Editing a nanobody against the TRAM domain of RimO

The target was the TRAM domain of Azorhizobium caulinodans RimO, the ribosomal protein uS12 methylthiotransferase: KRKVGTRQQVIIDSVTPGGAIGRTKGDAPEIDGSVKIASRRPLRVGEIATVKIEAADAYDLIGSAVG

The starting binder was a nanobody of 122 residues: QVQLQESGGGLVQPGGSLRLSCAASGFTFTPGIMSWVRQAPGEGREWVSSITLSFGDIYYDDSVKGRFTIARDNVKNTLYLLMDSLKSDDTAVYYCTTWGLSRRTGRIEEVWGQGTQVTVSS

The site combined strands and loops. Target residues K36 to A38 and I62 to S64 offered surface to pack against, with acidic groups at E54, D57 and D60 and basic ones at R40 and K52. The nanobody met it with all three CDR loops and part of its framework.

Every structure and every effect on binding here was computed rather than measured. Numbering runs sequentially along each chain, not by an antibody scheme. Each trial edited the best binder so far, the incumbent, and was compared with it.

We begin with I33L in CDR1, where isoleucine rested against target A38, E54 and G63. With this edit, the target was predicted to find the binder a looser partner. The variant could not be placed reliably. Since the two side chains differ only in branching, shape probably mattered here.

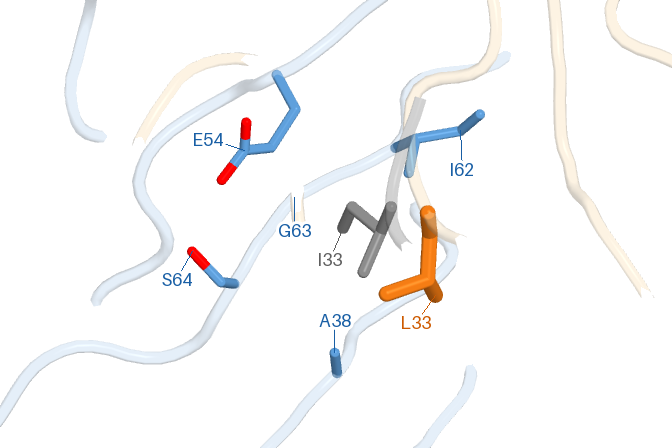
I33L beside target A38, E54 and G63, with the old side chain gray, the new one orange and target residues blue. Each close-up shows one of several predicted models, with close polar atoms joined by dashes; only those that persist from model to model count as bonds in the text.

Next came F55W/R107K. F55 in CDR2 lay against target V4, G5, K52 and E54, while R107 in CDR3 formed salt bridges with target D57 and D60 and touched target Y59. Binding was expected to weaken. No dependable pose emerged, so the larger ring, the altered charged group or both could have been responsible.

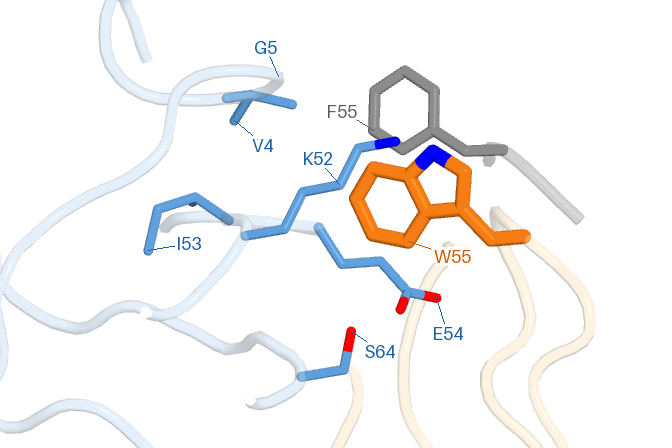
F55W near target V4, G5, K52 and E54.

The third trial evaluated F55S/W99K, replacing that same phenylalanine and a CDR3 tryptophan that touched target K36, I37 and I62. The result was modelled as a looser binder than the incumbent, and its placement was uncertain. Losing aromatic surface may have hurt, as might putting a lysine beside target K36.

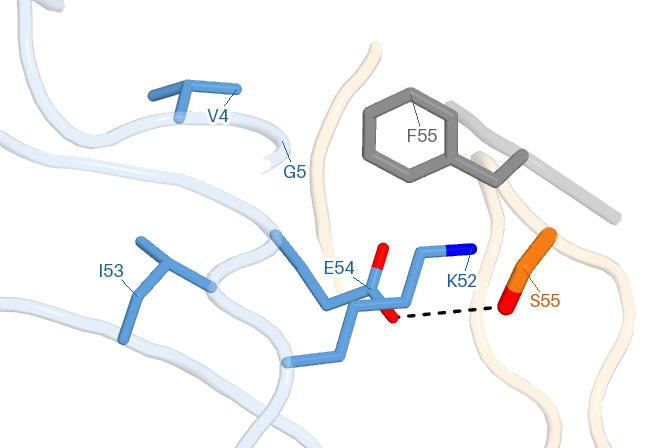
F55S near target V4, G5, K52 and E54.

In Y59M/G100F, the CDR2 tyrosine had touched and hydrogen-bonded to target S64, while the CDR3 glycine had no stable contact. Predicted binding went up sharply, and this became the incumbent. M59 lay along target A38, R40 and S64, whereas F100 found no lasting partner. Binder G32 gained a backbone hydrogen bond to target E54, binder T52 lost its bond there, and framework R45 left target P17. Flexible methionine may have fitted this patch better, though phenylalanine could also have helped by shaping CDR3.

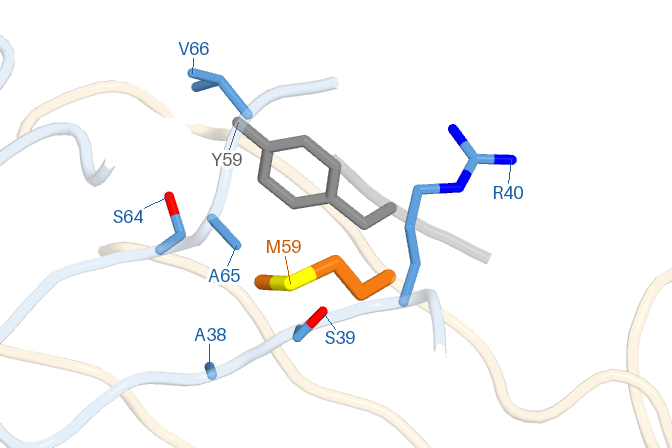
Y59M beside target A38, R40 and S64.

G32Y/T52Q changed two binder neighbours of target E54: G32, with its backbone bond, and T52, which leaned against it. The target was expected to find this a far looser partner. No trustworthy pose resulted, perhaps because the larger side chains crowded the loops.

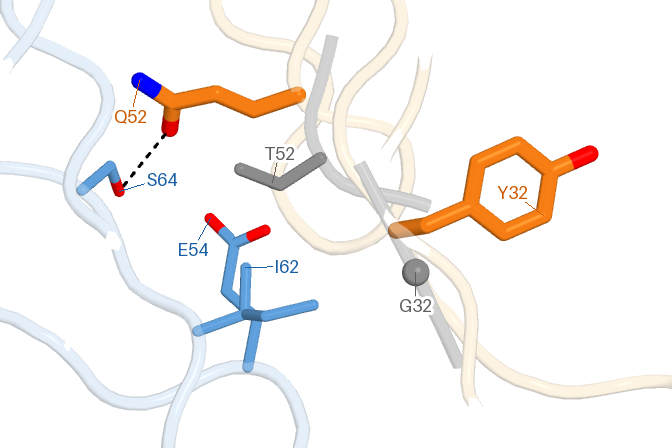
G32Y/T52Q with target E54, I62 and S64.

S50L replaced a CDR2 serine that only grazed target A38. With leucine there, binding was predicted to weaken. L50 still only grazed A38, while binder I33 lost contact with target A38 and I62, and binder M59 with A38. The extra bulk apparently disturbed its neighbours without adding useful packing.

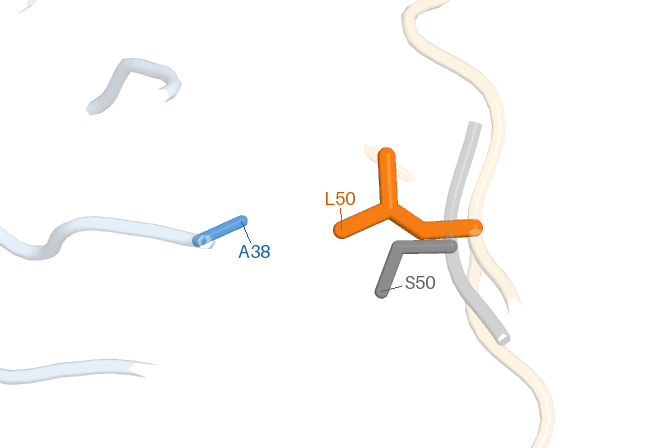
S50L beside target A38.

Then came S54R/M59Y. Binder S54 had hydrogen-bonded to target E54 through both backbone and side chain, and M59 had touched target A38, R40 and S64. The result was a looser predicted binder. R54 reached target V4 and bonded to the E54 backbone. The restored tyrosine regained its bond to target S64 but did not touch A38, and binder I33 lost target I62. That thinner packing may explain the decline.

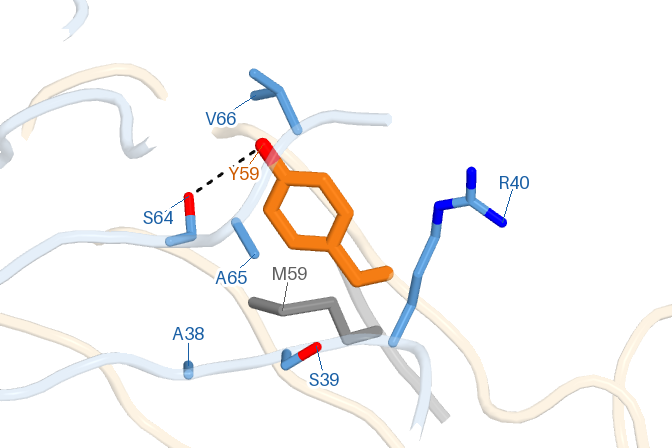
M59Y beside target A38, R40 and S64.

L101Y altered a CDR3 leucine lying against target D57. Computed binding went down. Tyrosine touched the same residue, and binder K65 no longer sat near the like charge of target R40, so the contacts did not explain the loss.

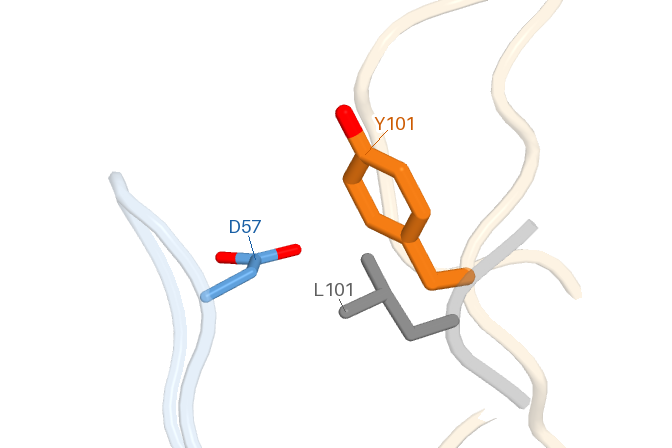
L101Y beside target D57, with the old binder laid onto the new pose.

S54R/F100P replaced the serine bonded to target E54 and the phenylalanine that lacked a stable contact. The prediction was that the target would find a looser partner. R54 again reached target V4, and P100 made no steady contact. Binder T52 and F55 gained bonds to target E54 and binder L101 met target A55, but binder G32 and I33 lost E54 and binder W99 lost target I37. Proline may have reshaped CDR3, though its effect was not isolated.

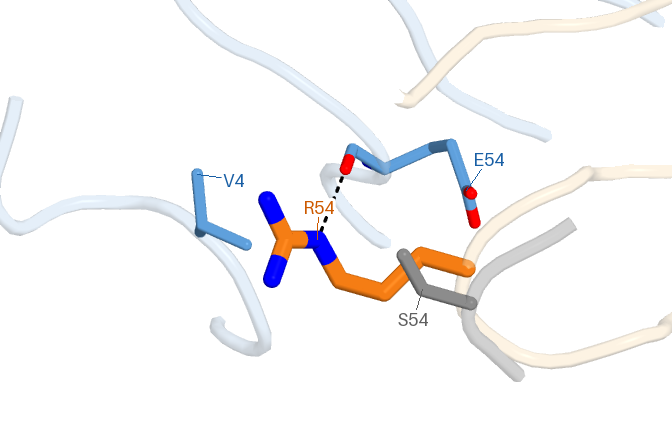
S54R beside target V4 and E54.

G32Y was then tried alone, at the glycine whose backbone bonded to target E54. Binding was expected to weaken greatly, and the complex had no reliable arrangement. This edit thus sufficed for a large loss without T52Q, suggesting that the position needed glycine's small size or backbone freedom.

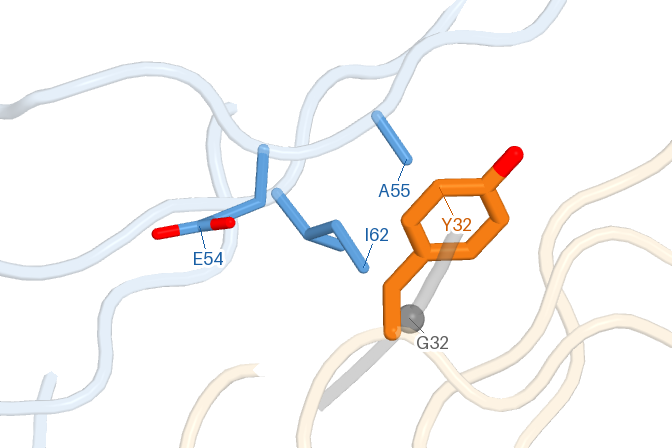
G32Y near target E54, A55 and I62.

I33L/R107L changed an isoleucine touching target A38, E54, I62 and G63, and an arginine that paired with target D57 and touched target Y59. This binder was modelled as looser than the incumbent. L33 kept only A38, while L107 kept its packing but could not form the salt bridge. Both losses plausibly contributed.

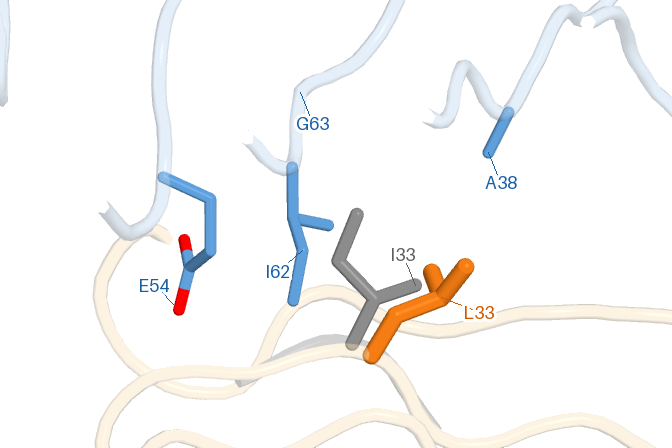
I33L with target A38, E54, I62 and G63.

I33Y/R103T changed that same isoleucine and a CDR3 arginine with no persistent target contact. Predicted binding went up, and both edits joined the incumbent. Y33 lay against target I37, A38 and I62. Binder T52 regained its bond to target E54 as G32 lost its own, binder M59 left target S64, and binder K65 was no longer near target R40. The ring may have covered the strands better, although removing the charge at binder position 103 could also have helped.

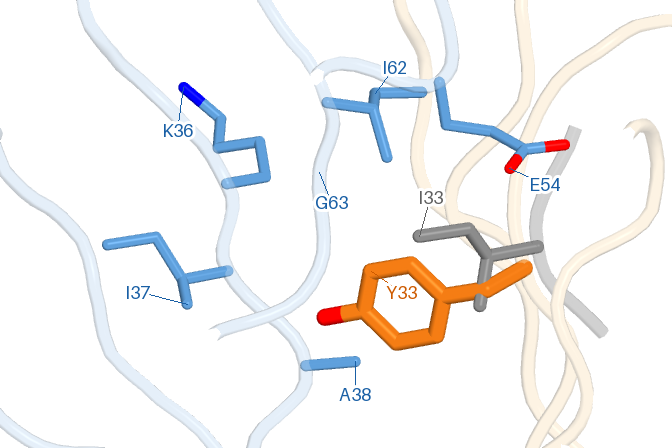
I33Y beside target I37, A38 and I62.

I58K replaced a CDR2 isoleucine whose backbone hydrogen-bonded to target R40. The target was predicted to find this a much looser partner. K58 held no stable contact, and framework W47 also lost R40. Binder T52 lost its bond to target E54 and binder F55 left target G5, although CDR3 gained some packing. Repulsion between the lysine and R40 was one plausible cause.

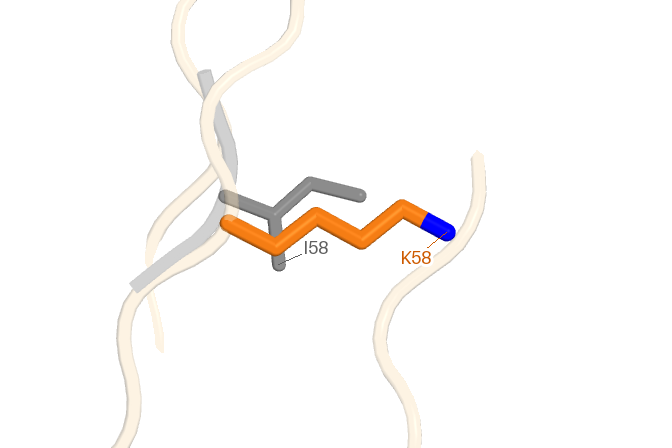
I58K, with no target residue close enough to be drawn.

W99Q exchanged the tryptophan resting on target K36 for glutamine. Binding was computed to weaken severely, and no convincing pose was found. A smaller polar side chain probably could not replace the broad ring against the lysine's hydrocarbon stem.

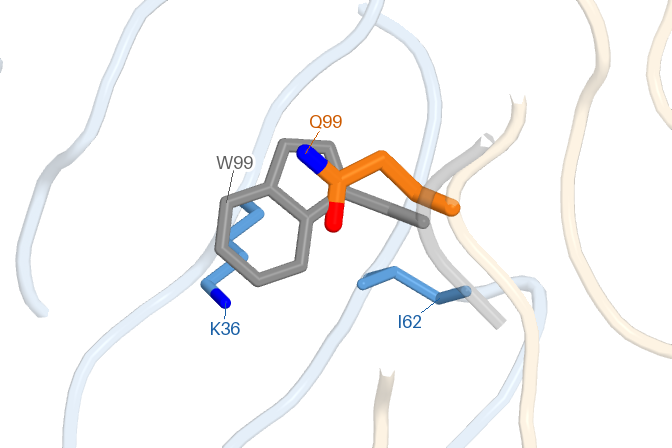
W99Q near target K36 and I62.

S54R was next evaluated alone, at a serine that now bonded to target E54 only through its backbone. The result was a tighter predicted binder, which became the incumbent. R54 kept that bond, added one to the E54 backbone and lay against target V4 and E54, while binder W99 regained target I62. Arginine's reach probably helped. The earlier losses with S54R may have come from its companion edits or from the different background.

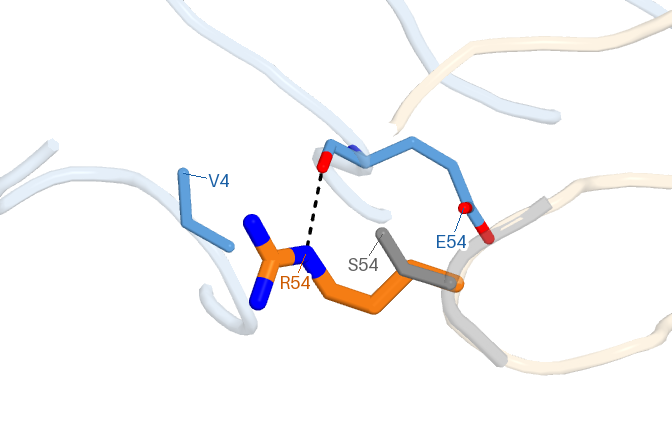
S54R with target V4 and E54.

In T52N/F55N, both old residues had touched and hydrogen-bonded to target E54, F55 through its backbone, and F55 had also covered target G5 and K52. Modelled binding fell steeply, leaving no dependable pose. Loss of the ring was a plausible reason, but the two edits could not be separated.

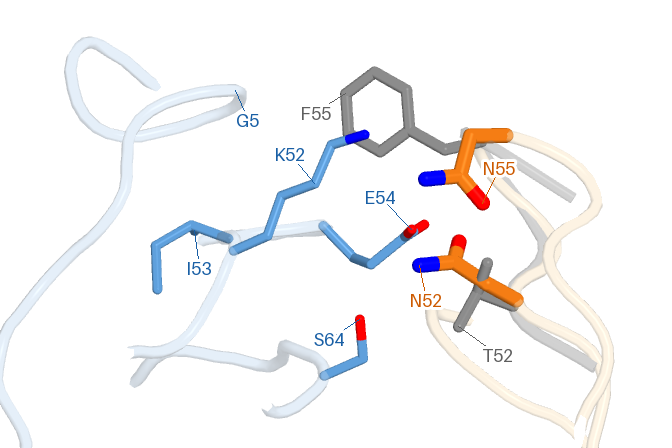
T52N/F55N near target G5, K52 and E54, with the variant laid onto the earlier design's pose.

L101V/R107G shortened two binder residues that met target D57, the leucine by packing and the arginine by a salt bridge. The target was expected to find this a looser partner. V101 merely brushed target A55 to D57 and I62, G107 hardly reached D57, and binder I108 lost target A56. The shorter residues probably loosened the hold of CDR3 on this region.

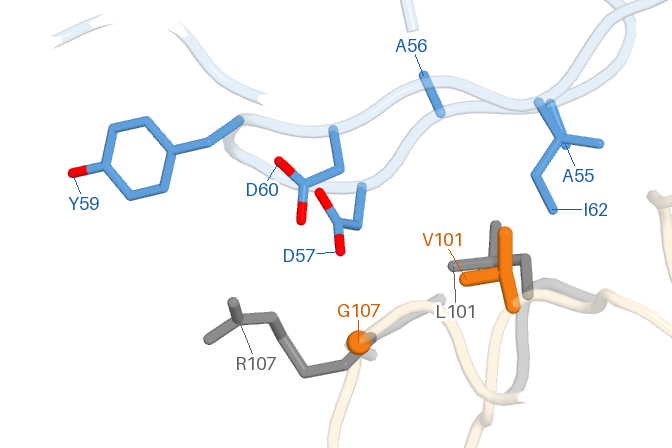
L101V/R107G near target A55, A56, D57 and I62.

The best design overall carried I33Y/S54R/M59Y/G100F/R103T. It was predicted to bind far better than the start, with a confidently modelled interface.

Its sequence was: QVQLQESGGGLVQPGGSLRLSCAASGFTFTPGYMSWVRQAPGEGREWVSSITLRFGDIMYDDSVKGRFTIARDNVKNTLYLLMDSLKSDDTAVYYCTTWFLSTRTGRIEEVWGQGTQVTVSS

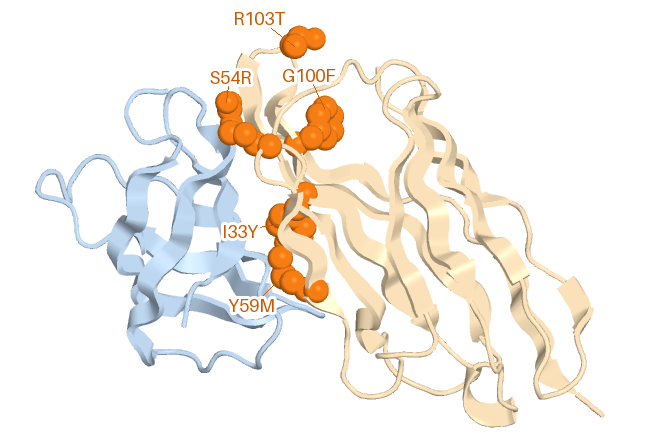
The whole final complex, with the target pale blue, the binder pale orange and side chains that differ from the start as orange spheres.

So what did this target want from a binder? Around target E54, the predictions favored hydrogen bonds and packing from CDR2, with threonine at 52, a long arginine at 54 and phenylalanine at 55. Along target I37 to R40, they favored binder Y33, which finally also bonded to the I37 backbone, and a flexible M59, though each arrived with a second edit. Binder W47 and the I58 backbone held target R40. In CDR3, they favored a broad aromatic at 99 against target K36 and I62, with leucine at 101 and a positive arginine at 107 meeting target D57. Binder I108, never edited, spanned target A56, D57 and D60 to I62.

In the binder, the predictions argued against bulk at 32 and 50, leucine at 33, lysine at 58 and tyrosine at 101. They also disfavored a polar replacement for W99 and, on the evidence of paired edits only, replacing F55 or R107.